The surface that this nanobody covered on its target, an archaeal NADPH-dependent oxidoreductase, centred on a helix with exposed nonpolar side chains, flanked by loops offering acidic residues and free backbone groups. All structures and binding changes described here were computed by a predictive model, not measured.

Target sequence: MGKVAIWAASTGKNMELAEKFADELKLQGHEADIVDLCGLEFPLFSPKLAATIMPLDGMADLMLRLSSADAWVVCAPEYNGLNPPSLANTVAWLSKEGDDFRALFNEKPVGLATASGGGGEYVITAMRMQFAYLGCTVVGRVVISKSWKEANPESITAVVDSLNKLIS

Starting binder sequence: QVQLVESGGGLVQAGGSLRLSCAASGFTVSKYFNAWYRQAPGKQRELVAAILPSGSLSYADFVKGRFTISRGNAKNTVYLQMNSLSVEDTAVYYCATINIRSGRRLREYWGQGTQVTVSS

Co-folded model of the target and the binder:
């Protein structure tokens, strides 16, 4: 029994994928919290803007939801071979809270998933690189859902099973 | 070494005000998440308010603008100003510091709690 936050980095197919992860997590006895990154409405990050408008509305709620979770799942589309602006922008703002930006991320178990029109391997690679850089423990199994092949429920279960082994 | 000590609780009439203080030692409050939680008899502990190092704030829906969390960095203290109190606010109030540095989980430090009782 634990809490898992699911980052939904778009409102369409990746939100649907986030809901499938939430269903599997609840079936396994976890609490699931879907965090809609598009709904945060954070302005485009820049160091100058951060110096002038912080504290940011909604950041404390976001930080509490992410920090209280035992693990995360990130569901993000592949935009032009990389992660979407919603994800990049959210991480940029999160990294400005406090003196140690790694504190939120260090050793956090993270599962990665994408619902993309094609490929999906590039965004998975980009996300793995970024979250590992930040200090997360990124599980090896991933979910890639394509427009012509929906995510296999067994792949979702495999990611959740891997997260369970890290939640302790 | 880390210690949180709440004070300022007590008995107050409905509609009244109280200011809770959480004196911290062993760490600098401005560097961490600081929060107030409360627990009424027979209920689960629930978030009341939180403040981030940046000064970003979060309040539970039931606060409805009545409470204000703040910190006094010179005194290394976190405050909760509670106005327009009602009987439903009767609970033990705890301050907590969420240490989000290193490790698999955040370290949490809690005070012993201070009783707030609101009479009608």
């Amino acid at each position: 029994m634990g809490k898992v936050a699911i980052w939904a980095a778009s409102t369409g197919k990746n939100m649907e994928l986030a809901e499938k992860f939430a269903d599997e997590l609840k079936l396994q006895g976890h609490e699931a919290d879907i965090v809609d990154l598009c709904g945060l409405e954070f302005p485009l990050f820049s160091p100058k803007l951060a110096a002038t408008i912080m504290p940011l509305d909604g950041m404390a709620d976001l930080m509490l939801r992410l920090s209280s979770a035992d693990a995360w799942v990130v569901c993000a589309p592949e935009y032009n071979g990389l992660n979407p602006p919603s994800l990049a922008n959210t991480v940029a703002w999160l990294s400005k809270e406090g003196d140690d930006f790694r504190a939120l991320f260090n050793e956090k178990p993270v599962g990665l998933a994408t619902a993309s029109g094609g490929g999906g391997e590039y965004v998975i690679t980009a996300m793995r690189m970024q979250f590992a850089y930040l200090g997360c423990t990124v599980v090896g199994r991933v979910v890639i859902s394509k427009s012509w092949k929906e995510a296999n429920p067994e792949s979702i279960t495999a990611v959740v099973d891997s997260l369970n082994k890290l939640i302790s | 070494q880390v210690q949180l000590v709440e004070s300022g609780g007590g008995l107050v009439q409905a509609g009244g005000s109280l200011r809770l203080s959480c004196a911290a030692s062993g760490f600098t409050v401005s560097k961490y998440f600081n929060a107030w939680y409360r627990q009424a008899p027979g209920k689960q502990r629930e978030l009341v308010a939180a403040i981030l190092p940046s000064g970003s704030l979060s309040y539970a829906d039931f606060v409805k603008g009545r409470f204000t969390i703040s910190r006094g960095n010179a005194k290394n203290t976190v405050y909760l100003q509670m106005n327009s109190l009602s009987v439903e606010d009767t609970a033990v109030y705890y301050c907590a510091t969420i240490n989000i540095r290193s490790g698999r989980r955040l370290r949490e430090y809690w005070g012993q709690g201070t009783q707030v009782t609101v009479s009608s």

At the start, binder Phe33 in CDR1, framework Leu47 and Leu52 in CDR2 covered target Met59, Ala60, Met63 and Leu64. Binder Ser54 and Ser56 added hydrogen bonds, while CDR3 reached target Ser67, Ala103 and Glu107. Each variant below was made from, and compared with, the working design, the best binder predicted up to that point.

## Variant 1: p.Arg107Leu

Of the starting design and the p.Arg107Leu variant, the better predicted binder was the variant. Neither side chain touched the target steadily, so the effect was probably indirect, through the shape of CDR3. Binder Gly103 and Arg105 gained hydrogen bonds to the backbones of target Ala103 and Leu64, respectively, although binder Arg104 and Leu106 lost packing. Leu107 was carried forward.

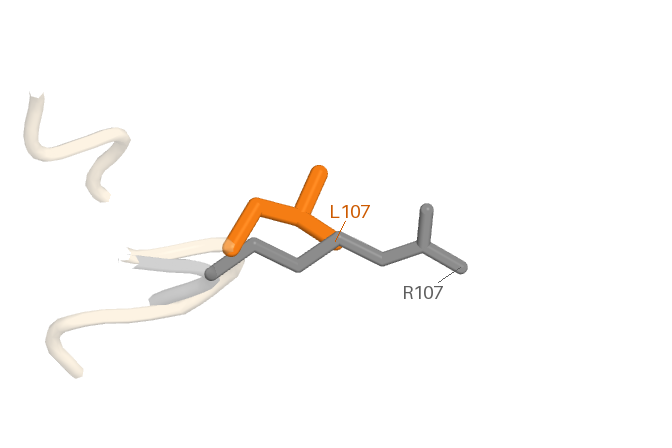
The p.Arg107Leu site, old side chain gray and new orange, with no target residue (blue in other close-ups) near enough to draw. Each close-up shows one of several predicted models, with close polar atoms joined by dashes; some don't hold up in repeat predictions, and the text doesn't count them.

## Variant 2: p.Ser54Leu/p.Arg105Leu

The p.Ser54Leu/p.Arg105Leu pair left the modelled complex about as stable as before. In CDR2, Leu54 traded a hydrogen bond to target Glu97 for packing against Met54 and Glu97. In CDR3, Leu105 lost arginine's bond to target Leu64 but made a backbone hydrogen bond with Ser67. Gains and losses may have cancelled, and neither substitution was kept.

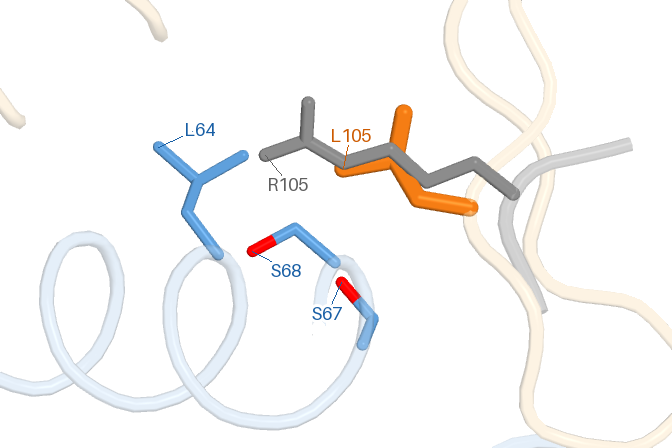
The p.Arg105Leu substitution beside target Leu64, Ser67 and Ser68.

## Variant 3: p.Ser54Glu/p.Ile100Val/p.Ser102Thr

For p.Ser54Glu/p.Ile100Val/p.Ser102Thr, the computed verdict was much worse binding. No reliable pose emerged. Binder Ser54 had hydrogen-bonded to target Glu97, which a glutamate might repel. In CDR3, Ile100 had rested on target Ser67, and Ser102 had grazed target Ala103 and Asn106. The three effects could not be separated, and the working design stood.

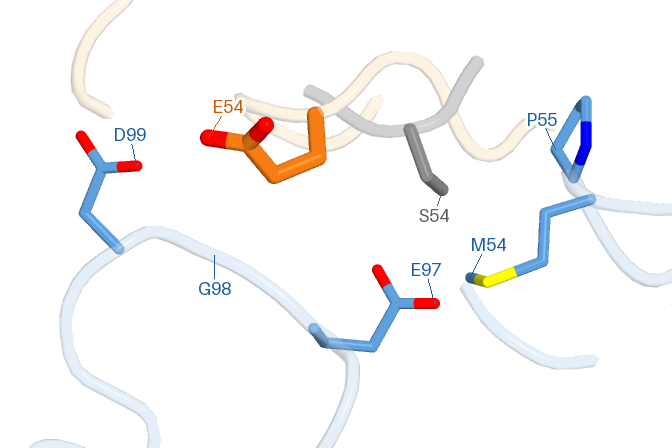
The p.Ser54Glu substitution near target Pro55, Glu97 and Asp99.

## Variant 4: p.Ser56Tyr/p.Arg101Leu

The p.Ser56Tyr/p.Arg101Leu variant was predicted to be a far weaker binder than the working design. Its position on the target was uncertain. The small hydroxyl of binder Ser56 had bonded to the backbone of target Leu56 and Ala60, an arrangement that a bulky tyrosine could hardly reproduce. Replacing binder Arg101, which skimmed target Ala103, may also have mattered. Both substitutions were dropped.

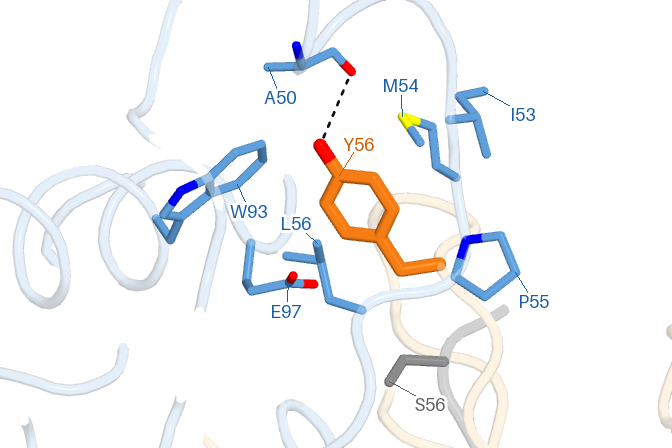
The p.Ser56Tyr substitution among target Pro55, Leu56, Trp93 and Glu97.

## Variant 5: p.Phe33Ile

With p.Phe33Ile, the binder's predicted hold loosened sharply. Ile33 still lay against target Leu64 and also reached Met63. Despite some new packing elsewhere, CDR3 lost the hydrogen bonds from Gly103 to target Ala103 and from Arg105 to target Leu64. Exchanging a flat ring for a smaller, branched side chain may have changed how the binder sat. The working design was unchanged.

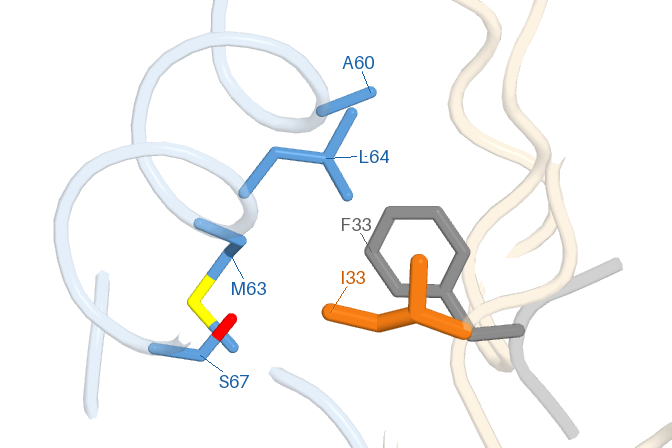
The p.Phe33Ile substitution facing target Ala60, Met63, Leu64 and Ser67.

## Variant 6: p.Ser56Ile/p.Gly103Val

Between p.Ser56Ile/p.Gly103Val and the working design, the prediction favored the working design. The pose shifted, and binder Ile56 packed against target Leu56, Met59 and Trp93 in place of serine's hydrogen bonds. Binder Gly103 had bonded through its backbone to target Ala103, Asn106 and Lys108, whereas valine only brushed target Ser67. The new contacts apparently did not repay those losses, and the pair was set aside.

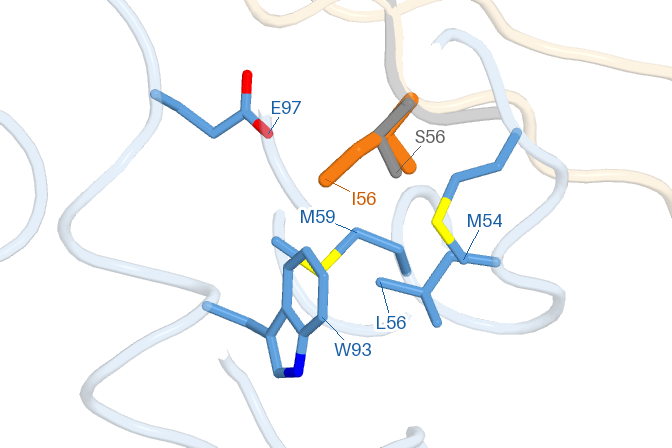
The p.Ser56Ile substitution with target Leu56, Met59 and Trp93.

## Variant 7: p.Phe33His/p.Ser102Gly

The p.Phe33His/p.Ser102Gly pair strongly destabilized the modelled complex. Without a dependable pose, the reasons remained tentative. Histidine brought polarity to a position that had covered nonpolar target Leu64, and glycine may have made CDR3 more flexible beside target Ala103 and Asn106. Neither was retained.

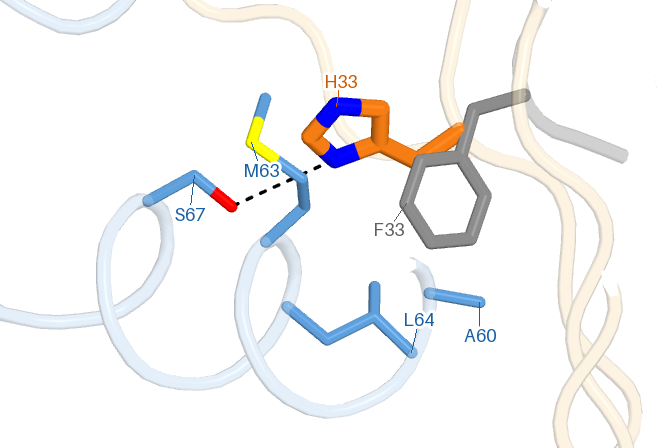
The p.Phe33His substitution near target Met63 and Leu64.

## Variant 8: p.Phe33Ile/p.Leu57Thr/p.Asn99Lys

For p.Phe33Ile/p.Leu57Thr/p.Asn99Lys, the predicted verdict was improved binding. Binder Ile33 kept contact with target Leu64, Thr57 lightly touched target Gly58 and Ala60, and Lys99 in CDR3 had no steady partner. Binder Arg104 regained target Glu107 and the Leu166 backbone, while binder Arg105 lost helix contacts. Since Ile33 alone had fared badly, one or both companions presumably compensated. All three entered the working design.

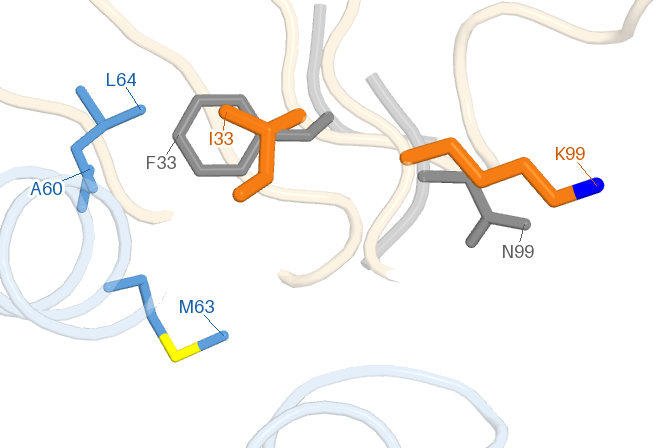
The p.Phe33Ile/p.Asn99Lys substitutions, with target Ala60, Met63 and Leu64.

## Variant 9: p.Lys99Asn/p.Leu106Gly

The p.Lys99Asn/p.Leu106Gly variant was computed to bind far more weakly than the working design. Binder position 99 still made no lasting contact. Gly106 formed a backbone hydrogen bond with target Ser67 but gave up leucine's packing on Ser67 and Ser68. Binder Gly103 also lost its bonds to target Ala103 and Lys108, suggesting a disturbed CDR3. Lys99 and Leu106 stayed.

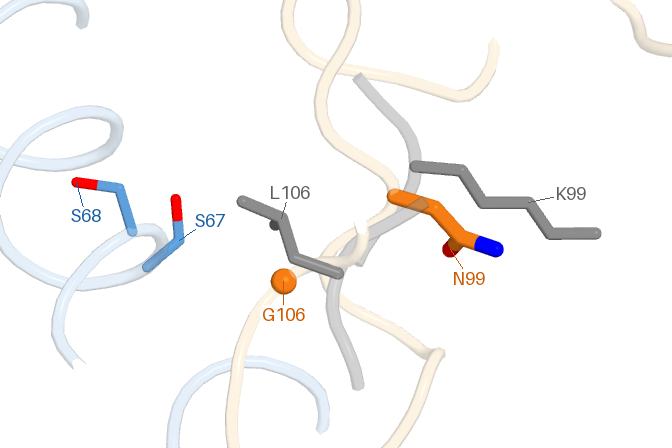
The p.Lys99Asn/p.Leu106Gly substitutions, with target Ser67 and Ser68.

## Variant 10: p.Arg101Gly

With p.Arg101Gly, the modelled grip on the target slackened greatly. Both residues merely grazed target Ala103, but binder Ile100 lost contact with target Leu104, and binder Gly103 lost its bond to target Lys108. Glycine allows many backbone conformations, so a side chain here may have helped to shape the loop. The substitution was discarded.

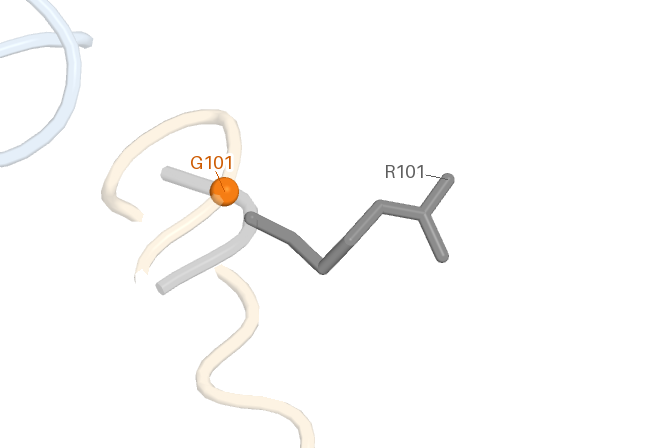
The p.Arg101Gly site, with no target residue close enough to draw.

## Variant 11: p.Ser58Glu/p.Arg101Ile

Of the working design and p.Ser58Glu/p.Arg101Ile, the variant was expected to bind better. Glu58 in CDR2 kept the packing on target Ala60 and Asp61, though it brought like charges together, and Ile101 still only skimmed target Ala103. Binder Ser54 gained a backbone bond to target Glu97, and binder Ser102 settled against target Asn106. These contacts did not reveal which substitution helped, and both were carried forward.

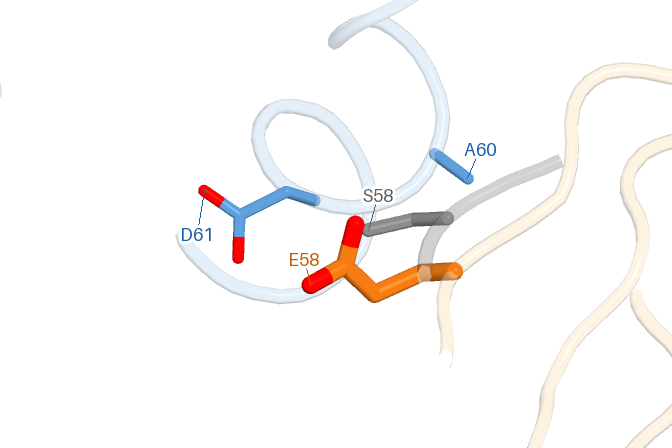
The p.Ser58Glu substitution beside target Ala60 and Asp61.

## Variant 12: p.Gly55Ala/p.Gly103Glu

The predicted outcome of p.Gly55Ala/p.Gly103Glu was a much less stable complex. The binder could not be placed reliably. Its Gly55 had lain lightly on target Pro55, while its Gly103 had bonded to target Ala103, Asn106 and Lys108. Glycine permits tight turns and close backbone approach, which a side chain at either position might obstruct. Both glycines stayed.

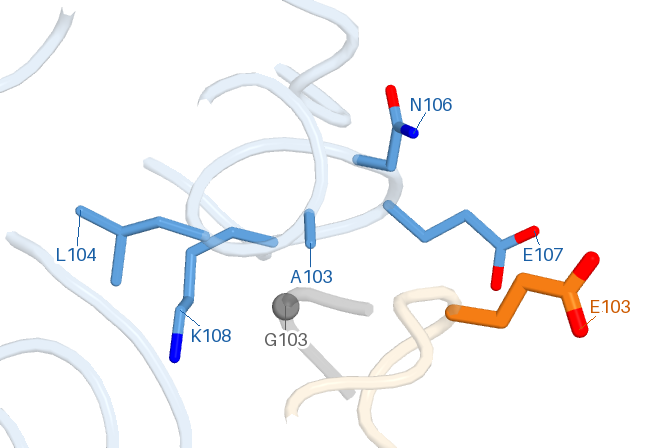
The p.Gly103Glu substitution against target Ala103, Asn106, Glu107 and Lys108.

## Variant 13: p.Glu108Phe

Under p.Glu108Phe, predicted binding held roughly steady. Neither glutamate nor phenylalanine at this CDR3 position engaged the target consistently, which may explain why so large a chemical change mattered so little. The working design kept Glu108.

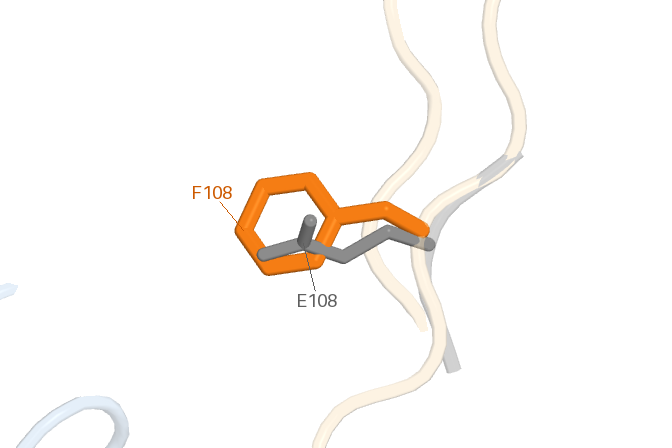
The p.Glu108Phe site, with no target residue within drawing range.

## Variant 14: p.Ser54Pro/p.Gly55Met

The p.Ser54Pro/p.Gly55Met variant was a far weaker predicted binder than the working design. Proline has neither a hydroxyl nor a backbone NH, and binder position 54 lost its hydrogen bonds to target Glu97, touching Ile53 instead. Binder Met55 packed against target Met54 and Pro55, while binder Glu58 left target Ala60. Nonpolar contact seemed a poor replacement here, and the pair was dropped.

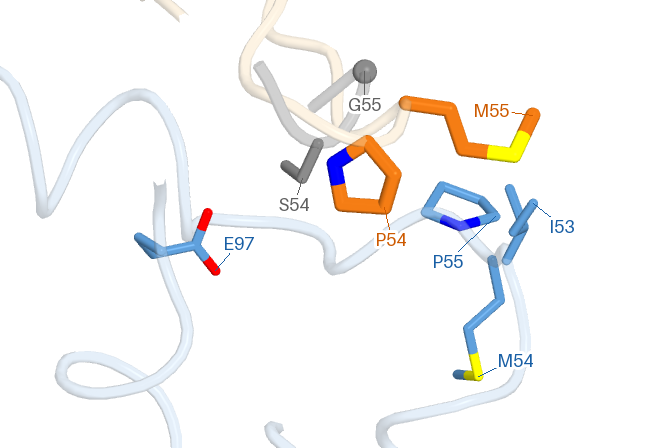
The p.Ser54Pro/p.Gly55Met substitutions near target Ile53, Met54, Pro55 and Glu97.

## Variant 15: p.Glu58Arg/p.Arg104Lys

With p.Glu58Arg/p.Arg104Lys, the computed hold on the target tightened. Arg58 replaced the like-charge pairing at target Asp61 with a salt bridge, and Lys104 preserved the contacts with target Glu107 and the Leu166 backbone. Binder Leu52 and the Ser54 backbone lost contact with target Glu97. The salt bridge offered a plausible explanation, but neither substitution was tested alone. Both joined the working design.

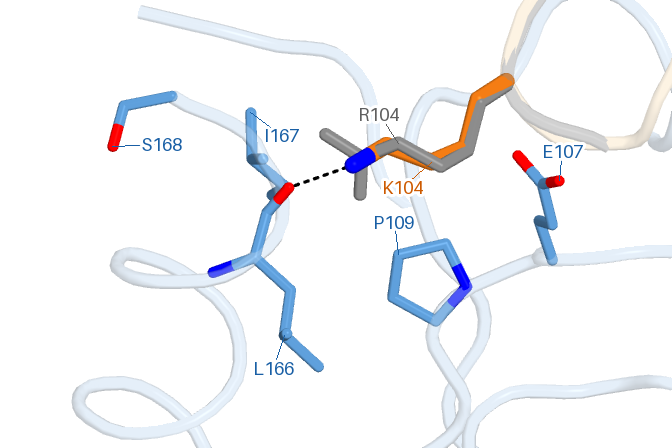
The p.Arg104Lys substitution beside target Glu107, Pro109 and Leu166.

## Variant 16: p.Val29Phe/p.Arg58Ser/p.Lys104Arg

Of p.Val29Phe/p.Arg58Ser/p.Lys104Arg and the working design, the better predicted binder was the working design. Position 29 in CDR1 made no steady contact either way, and Arg104 matched lysine's contacts. Ser58 exchanged the salt bridge for hydrogen bonds to the backbone of target Gly58, Ala60 and Asp61, while binder Ser56 lost its bond to target Ala60. The lost charge pairing may have contributed, and none of the three was kept.

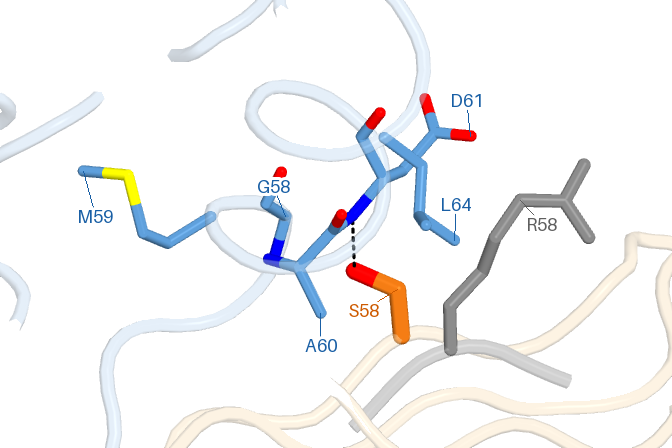
The p.Arg58Ser substitution near target Gly58, Ala60 and Asp61.

## The resulting design

Variant 15 was the best overall, with a confidently modelled interface and far better predicted binding than the start. It carried p.Phe33Ile/p.Leu57Thr/p.Ser58Arg/p.Asn99Lys/p.Arg101Ile/p.Arg104Lys/p.Arg107Leu.

Final binder sequence: QVQLVESGGGLVQAGGSLRLSCAASGFTVSKYINAWYRQAPGKQRELVAAILPSGSTRYADFVKGRFTISRGNAKNTVYLQMNSLSVEDTAVYYCATIKIISGKRLLEYWGQGTQVTVSS

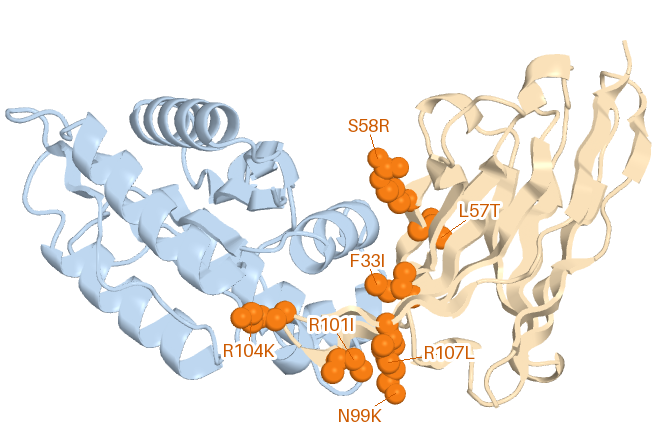
The whole final complex, target pale blue and binder pale orange, with side chains that differ from the start as orange spheres.

The predictions favored nonpolar cover for the target helix, with binder Ile33 on target Leu64, binder Leu52 on target Met59, Ala60 and Met63, and binder Ile100 and Leu106 at target Ser67. In CDR2 they favored small hydrogen-bonding serines at 54 and 56, and the best design placed Arg58 opposite target Asp61, although glutamate had been tolerated there. In CDR3 they favored Gly103, its backbone bonded to the target loop, and a long basic side chain at 104 reaching target Glu107 and Leu166.

Binder residues with little direct contact also counted: Leu107 improved predicted binding, and Ile33 fared well only alongside Thr57 and Lys99. The predictions argued against glycine at binder position 101 and, less certainly because the substitutions came in groups, against bulk at 55, 56 or 103, glutamate or proline at 54, histidine at 33 and glycine at 106.